# Designing a nanobody against a Sel1 repeat

The target is a Sel1 repeat from Budvicia aquatica.

Target sequence: MNNPDINLSTILSDVFKKTSKKAEQGNADEQFHLGIMYVMGHGTDRDFTKARLWFEKAANQDNSLAKTAVAYLDKINPVA

Starting nanobody, numbered sequentially along the chain: QVQLQESGGGLVQAGGSLRLSCAASGSSISHYSVDWDRQAPGKQRELVATITSGGRAEYADSVKGRFTISRDNAKNTVYLQMNSLKPEDTAVYYCNAYGRPRGGPFLFYWGQGTQVTVSS

Predicted starting complex, target first:
Amino acid sequence: MNNPDINLSTILSDVFKKTSKKAEQGNADEQFHLGIMYVMGHGTDRDFTKARLWFEKAANQDNSLAKTAVAYLDKINPVA
Amino acid sequence: QVQLQESGGGLVQAGGSLRLSCAASGSSISHYSVDWDRQAPGKQRELVATITSGGRAEYADSVKGRFTISRDNAKNTVYLQMNSLKPEDTAVYYCNAYGRPRGGPFLFYWGQGTQVTVSS
């Protein structure tokens, strides 16, 4: 069924690395995706502070999903 | 726009089975990956299983061999079959849909959650 040599941890780590690289290069869509990965702990430890920072970077580039993601994040996990 | 509705949770004795459903409305789920996550009281949310838009499934080690994720695009629904349930499987289970339909922007949709309680 599944490839026994590939697991969720390995797949998510690879996606995180690729998404991080593109987000650091300024791609707003990848910045939004990276923010989601920090919210969910996909390929990284959950970190709502970093998630918000990446959403803000994407929102400053007019990514509309990132603009709403901060409000959604506050609803599901209102953190400092 | 996709709205997600989980169902199928409940109380079950250890060793039992449940099947969770994640029904999507508004748009087709067929282009999205779907995750099942869970969160027990006092614990961090953890990824349980994922299924890609192409049907490839992956599992957390703690559920491998016991849980099966599947999709039925005709019913616009993703399932989590949970067998051999243990008290440590007790949690709220969430489905999430995400991806880049037709190569577009990254999208993410959040489910509402359904409670699963496994009694010893």
């Amino acid at each position: 069924m599944n490839n026994p040599d590939i697991n969720l941890s390995t797949i998510l780590s690879d996606v995180f690395k690729k998404t991080s690289k593109k987000a650091e290069q300024g791609n707003a869509d990848e910045q939004f995706h990276l923010g989601i990965m920090y919210v969910m702990g996909h390929g990284t430890d959950r970190d709502f502070t970093k998630a918000r920072l990446w959403f803000e970077k994407a929102a400053n580039q007019d990514n509309s999903l990132a603009k709403t993601a901060v409000a959604y994040l506050d609803k599901i996990n209102p953190v400092a | 726009q996709v709205q997600l509705q989980e169902s199928g949770g409940g109380l079950v004795q250890a060793g039992g089975s449940l099947r969770l459903s994640c029904a999507a409305s508004g748009s087709s789920i067929s282009h999205y990956s779907v995750d099942w996550d869970r969160q027990a009281p006092g614990k961090q949310r953890e990824l349980v299983a994922t299924i890609t838009s192409g049907g490839r499934a992956e599992y957390a080690d703690s559920v491998k061999g016991r849980f099966t994720i599947s999709r039925d695009n005709a019913k616009n629904t993703v399932y989590l079959q949970m067998n051999s349930l243990k008290p440590e499987d007790t949690a709220v289970y969430y489905c999430n849909a995400y991806g880049r339909p037709r190569g577009g922007p990254f999208l993410f949709y959040w489910g509402q959650g359904t409670q699963v309680t496994v009694s010893s």

All structures and binding effects here are computed rather than measured.

## 1. D35E + Y59T

The binder's Asp35 hydrogen-bonds to target His42, and its Tyr59 grazes target Leu8. What does D35E + Y59T do?

Predicted binding is about unchanged, so the parent sequence stays. Glu35 keeps the bond and Thr59 makes no lasting contact. The binder shifts, and gains at target His33 and His42 may offset losses at Leu8 and Leu65.

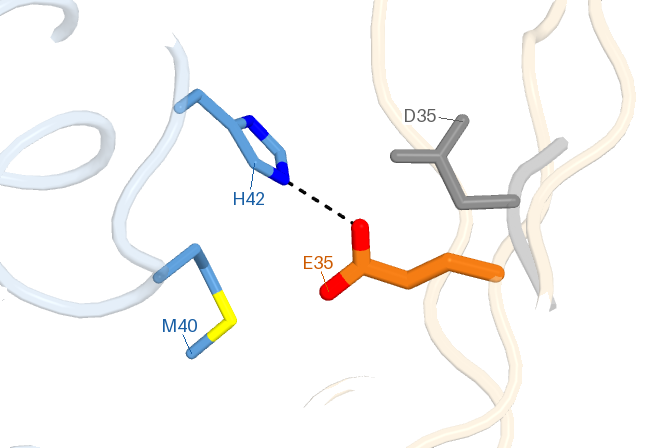
D35E near target Met40 and His42, with the old side chain gray, the new one orange and the target's residues blue. Here and below, any dashes link polar atoms that lie close in one sampled model; the description keeps to bonds found in a majority of the models.

## 2. E58D + F106Y

In CDR2, Glu58 lies against target Leu8 and Ile11. In CDR3, Phe106 rests on target Phe32, His33 and Ile36, its backbone bonded to Asp29. How does E58D + F106Y fare?

The calculation finds little difference, and neither substitution is kept. The binder moves, but Tyr106 preserves the old ring's contacts. The shorter Asp58 exchanges target Ile11 for Asn7 and bonds to Leu8's backbone, apparently an even trade.

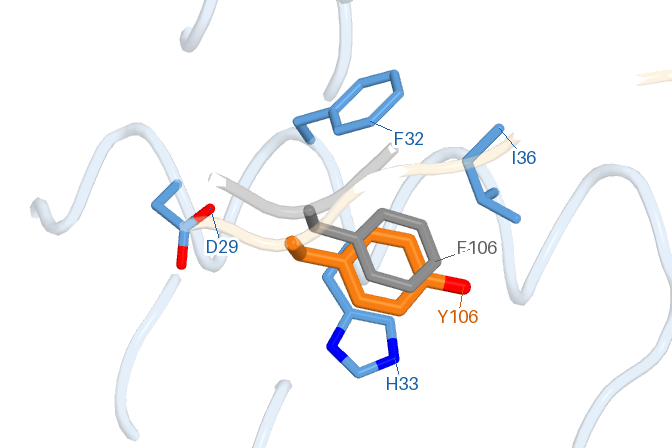
F106Y with target Asp29, Phe32, His33 and Ile36.

## 3. R56L + F106Y

What if F106Y, at that same ring site, accompanies R56L, replacing a CDR2 arginine that brushes target Ile6?

This variant is a better predicted binder and becomes the parent sequence. Tyr106 keeps the ring contacts, while Leu56 finds no consistent partner. In a shifted pose, the binder's Tyr98 meets target His42 and its Arg100 bonds to His33. Both also appeared in variant 1, so contacts alone do not explain the gain.

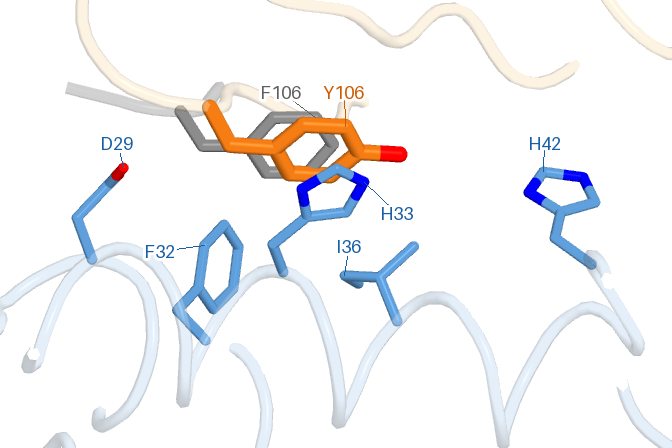
F106Y with target Asp29, Phe32, His33, Ile36 and His42.

## 4. D35P + Y98T

Target His42 now has a hydrogen bond from the binder's Asp35 and a ring contact from its Tyr98. What follows from D35P + Y98T?

The calculation disfavors it. Pro35 leans on target Met40, and Thr98 only grazes Ile36. Losing both partners of His42 probably outweighs a new bond between binder Arg45 and target Tyr72.

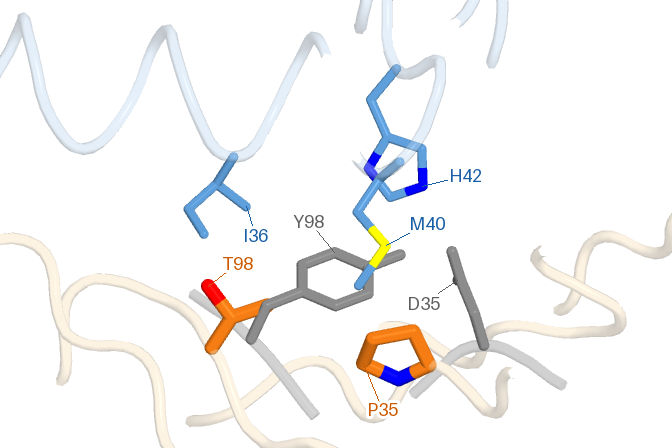
D35P and Y98T with target Ile36, Met40 and His42.

## 5. Y98F + R100V

Near Tyr98, the binder's Arg100 forms salt bridges with target Asp29 and Glu30 and bonds to His33. Can Y98F + R100V serve instead?

The result is a much poorer predicted binder. The pose changes: Phe98 touches target Leu8 and His42, Val100 moves to Ile11 and Val15, and binder Tyr106 loses Asp29 and Phe32. Valine cannot pair with acids, which plausibly unseats the loop.

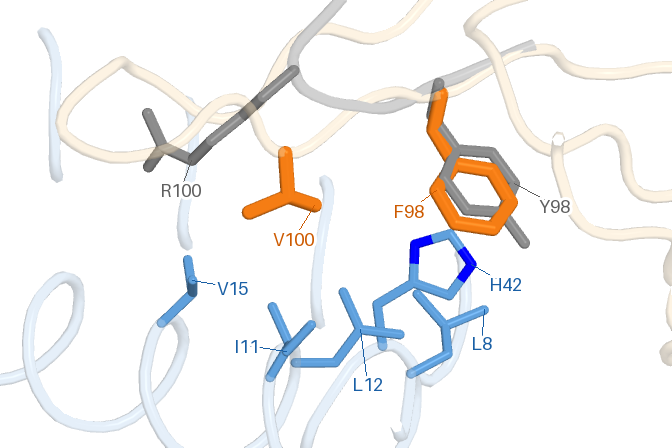
R100V and Y98F with target Leu8, Ile11, Leu12, Val15 and His42, the old binder laid onto the new pose.

## 6. Y106E + L107Y

The binder's Tyr106 covers target Phe32, His33 and Ile36, while its Leu107 hardly reaches Leu65. What about Y106E + L107Y?

It is strongly disfavored by the calculation, which finds no reliable binding arrangement. Glutamate would put a negative charge on a largely nonpolar patch near target Asp29, a likely cost, though Tyr107 may contribute.

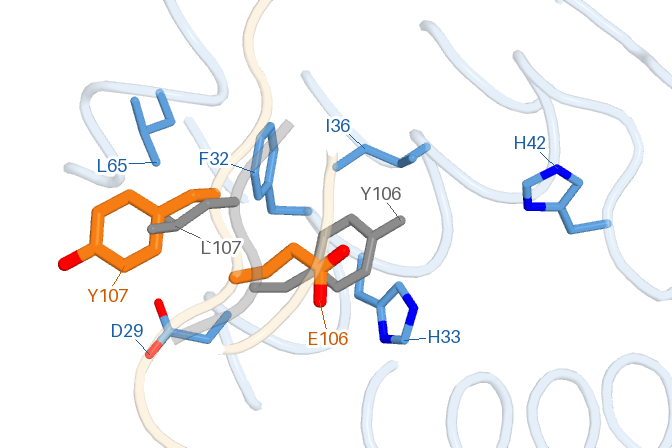
Y106E and L107Y with target Asp29, Phe32, His33, Ile36, His42 and Leu65.

## 7. Y98N + F108N

In CDR3, Tyr98 meets target His42, and Phe108 sits against Phe32, Ile36 and Met40. How does Y98N + F108N compare?

This is a far poorer predicted binder, with no dependable placement. Small polar amides probably cannot cover the surface these rings bury.

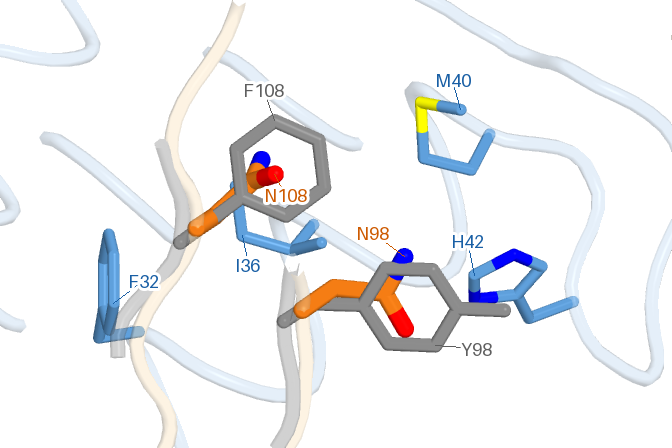
F108N and Y98N with target Phe32, Ile36, Met40 and His42, the variant laid onto the parent's pose.

## 8. D35S + R100G

The binder's Asp35 bonds to target His42, and its Arg100 engages Asp29, Glu30 and His33. Where does D35S + R100G lead?

The calculation heavily disfavors it and cannot settle on a pose. Glycine removes the salt bridges and may loosen CDR3, while serine may be too short for His42.

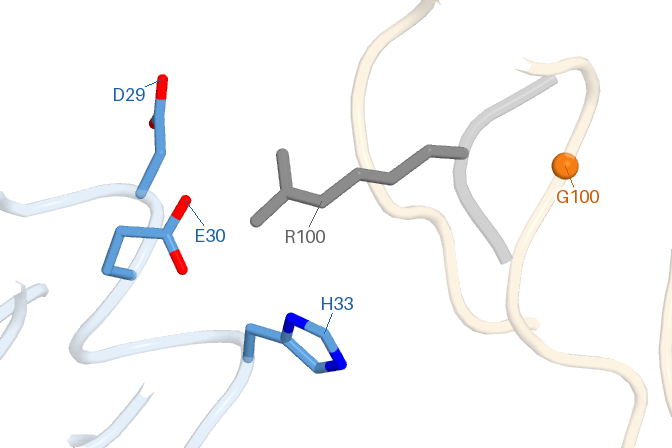
R100G with target Asp29, Glu30 and His33.

## 9. A57T + N96V

The binder's Ala57 has no regular target contact, and its Asn96 lies against target Met40. What comes of A57T + N96V?

The calculation favors it, and both substitutions enter the parent sequence. Val96 stays against Met40, and Thr57 remains free of the target. Binder Asp35 also reaches Met40, Thr52 meets Leu8, and Arg45 bonds to Tyr72. Nonpolar valine plausibly suits methionine better than an amide does, although neither substitution is tested alone.

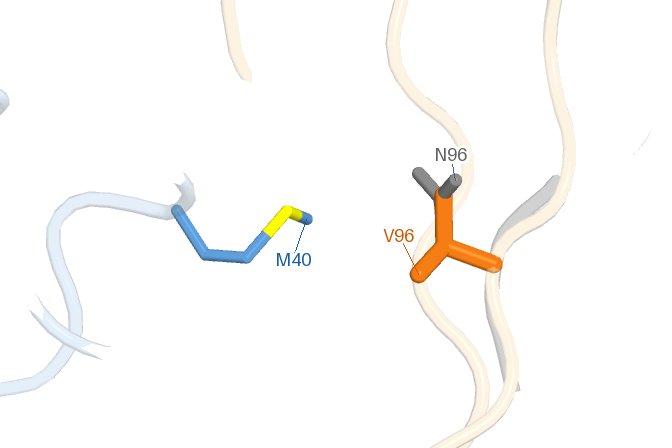
N96V with target Met40.

## 10. T50S + Y98I

The binder's Thr50 touches target Leu8, and its Tyr98 touches His42. What is the effect of T50S + Y98I?

The variant is a much poorer predicted binder, and its position is uncertain. Serine lacks threonine's methyl group and isoleucine lacks a flat ring, so both contacts may suffer.

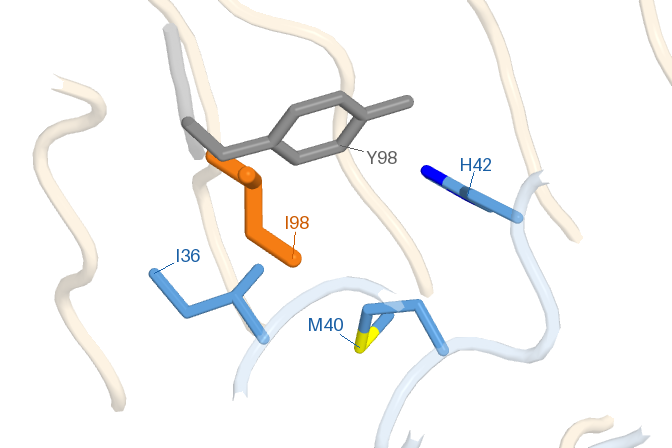
Y98I with target Ile36, Met40 and His42.

## 11. Y106N + F108V

Together, the binder's Tyr106 and Phe108 span target Phe32, His33, Ile36, Met40 and Tyr72. How does Y106N + F108V perform?

It is sharply disfavored, with no trustworthy computed pose. Valine remains hydrophobic, but two smaller side chains probably leave much of this helical surface uncovered.

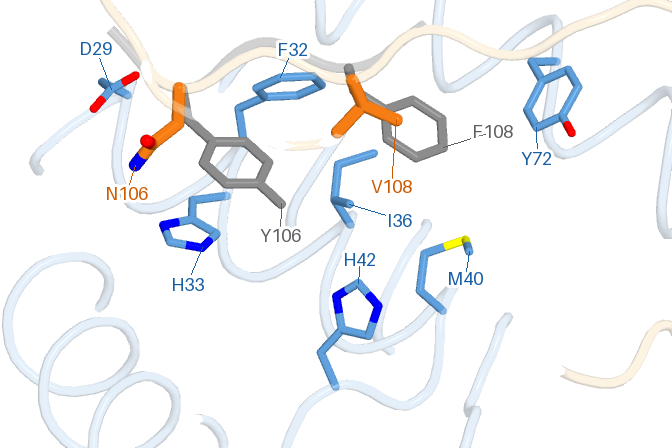
Y106N and F108V with target Asp29, Phe32, His33, Ile36, Met40, His42 and Tyr72, the variant laid onto the parent's pose.

## 12. R100L + Y106S

The binder's Arg100 and Tyr106 both contact target Asp29 and His33. What happens with R100L + Y106S?

A far poorer predicted binder results, without a credible placement. Leucine offers no charge and serine little surface, so CDR3 likely loses its hold here.

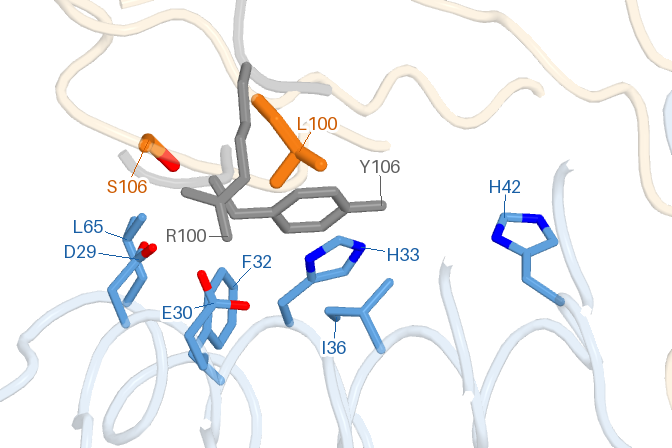
Y106S and R100L with target Asp29, Glu30, Phe32, His33, Ile36, His42 and Leu65, the variant laid onto the parent's pose.

## 13. L56V + Y98S

In the current parent, Leu56 rests against target Leu8 and Tyr98 against His42. What does L56V + Y98S bring?

The calculation strongly disfavors it. Val56 loses its contact, and Ser98 only skims His42. Both side chains seem too short, though their shares cannot be separated.

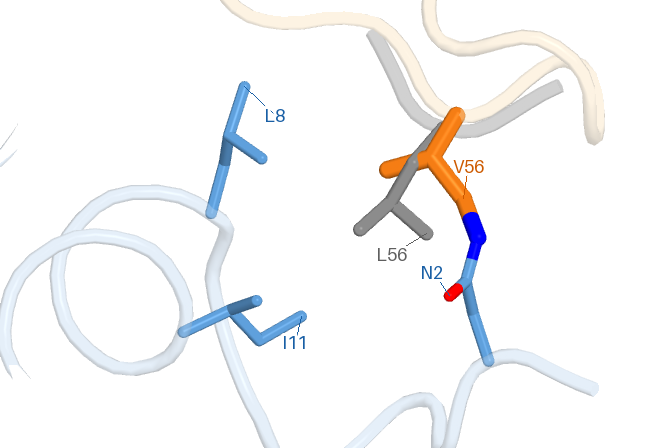
L56V with target Asn2, Leu8 and Ile11.

## 14. Y98T + R100A

Consider again the binder's Tyr98, at target His42, and Arg100, at Asp29, Glu30 and His33. How does Y98T + R100A fare?

It is a much poorer predicted binder. Thr98 contacts target Ile36, and Ala100 holds nothing. As in variant 5, binder Tyr106 loses Asp29 and Phe32, suggesting that the arginine helps position that ring.

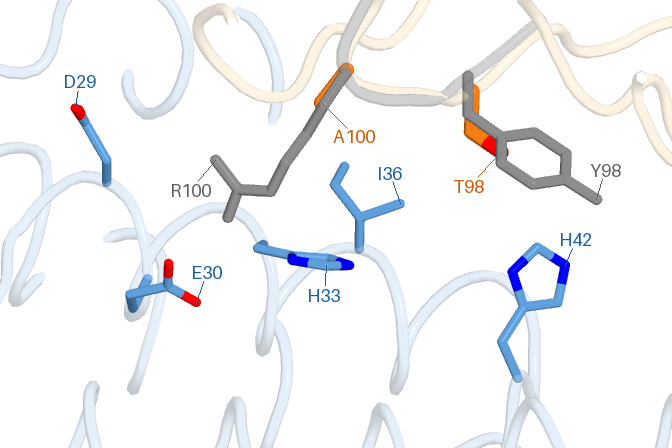
R100A and Y98T with target Asp29, Glu30, His33, Ile36 and His42.

## 15. T50K + L107G

The binder's Thr50 meets target Leu8, while its Leu107 only brushes Leu65. What should we expect from T50K + L107G?

The calculation disfavors it by a wide margin. Lys50 reaches target Leu8, Leu12 and His42, but may pay for burying a charge. Gly107 makes only faint contacts and may loosen CDR3, where Arg100 loses its bond to target His33 and Tyr106 its bond to Asp29.

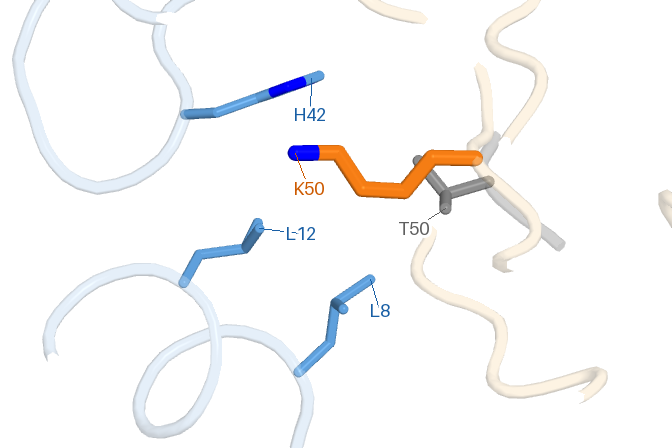
T50K with target Leu8, Leu12 and His42.

## 16. T52Y + Y106E

The binder's Thr52 lies against target Leu8, and its Tyr106 against Phe32, His33 and Ile36. What results from T52Y + Y106E?

This is a far poorer predicted binder, with no reliable pose. The echo of variant 6 casts suspicion on Glu106, although bulky Tyr52 could also crowd the interface.

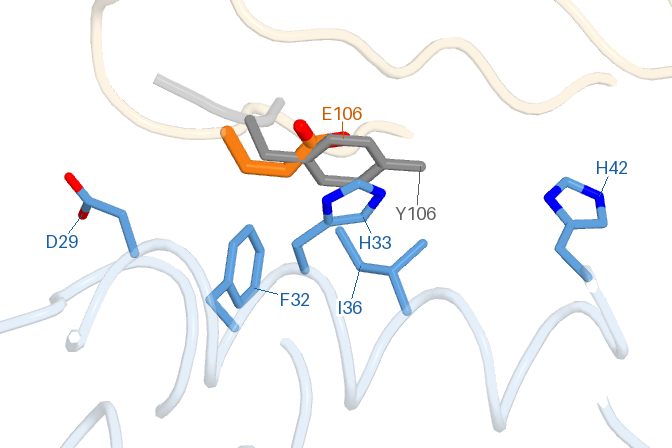
Y106E with target Asp29, Phe32, His33, Ile36 and His42.

## 17. Y98Q + R100V

How does Y98Q + R100V compare with the parent, whose Tyr98 contacts target His42 and whose Arg100 pairs with Asp29 and Glu30?

It is heavily disfavored, and the calculation cannot place it with confidence. Losing the ring and the positive charge together is the likely cause.

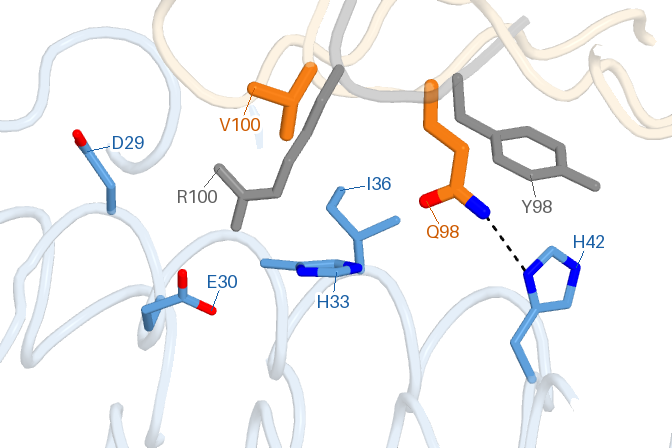
Y98Q and R100V with target Asp29, Glu30, His33, Ile36 and His42.

## 18. T50M + E58K + G104S

The binder's Thr50 and Glu58 both touch target Leu8, while its Gly104 has no stable contact. What does T50M + E58K + G104S do?

It is a better predicted binder, and all three substitutions are kept. Met50 reaches target Leu8, Leu12 and His42, as Lys50 did, but without a charge, which may suit these leucines. Lys58 keeps Leu8 and bonds to Ser9, Ser104 grazes Asp29, and binder Leu56 leaves Leu8. No single substitution can be credited.

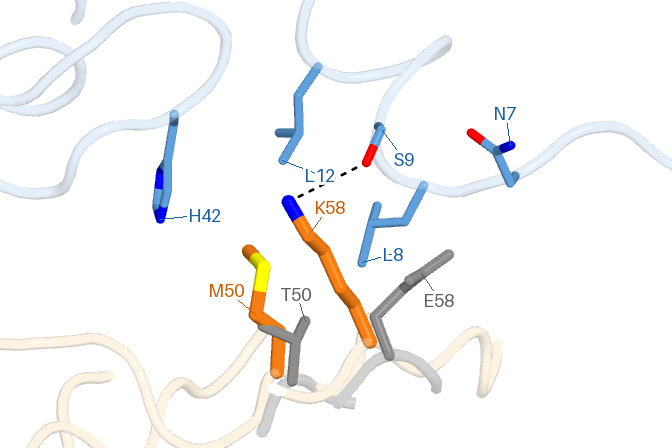
T50M and E58K with target Asn7, Leu8, Ser9, Leu12 and His42.

## What this target wants

Variant 18 is the best overall, a far better predicted binder than the start. It carries T50M, R56L, A57T, E58K, N96V, G104S and F106Y.

Final sequence: QVQLQESGGGLVQAGGSLRLSCAASGSSISHYSVDWDRQAPGKQRELVAMITSGGLTKYADSVKGRFTISRDNAKNTVYLQMNSLKPEDTAVYYCVAYGRPRGSPYLFYWGQGTQVTVSS

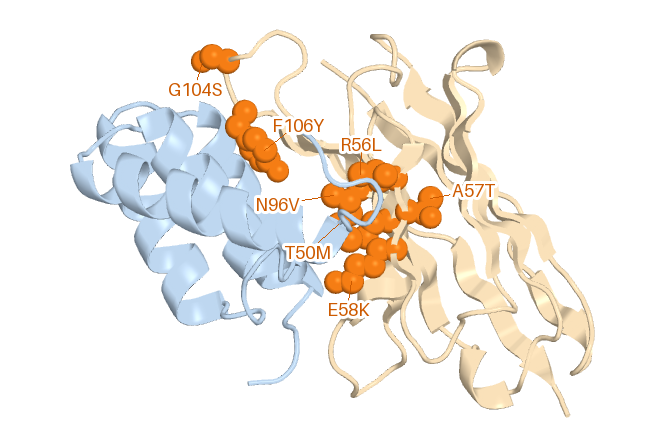
The final complex, with the target pale blue, the binder pale orange and side chains that differ from the start as orange spheres.

The predictions favor an arginine at binder position 100, facing target Asp29 and Glu30, and aromatic rings at 106 and 108 over Phe32, His33, Ile36 and Met40. Either phenylalanine or tyrosine serves at 106. At target His42, they favor Tyr98 and an acidic hydrogen-bond partner at 35.

The best design also puts nonpolar side chains at binder positions 50 and 96, against target Leu8 and Leu12 and against Met40 respectively, with Lys58 bonding to Ser9. From the framework, Asp37 pairs with target Arg46, while Arg45 and Trp110 meet Tyr72.

The predictions argue against removing the charge at 100, replacing the rings at 98, 106 or 108 with nonaromatic side chains, and possibly placing lysine at 50 or glycine at 107. Because substitutions always came in groups, each single-position preference remains an inference.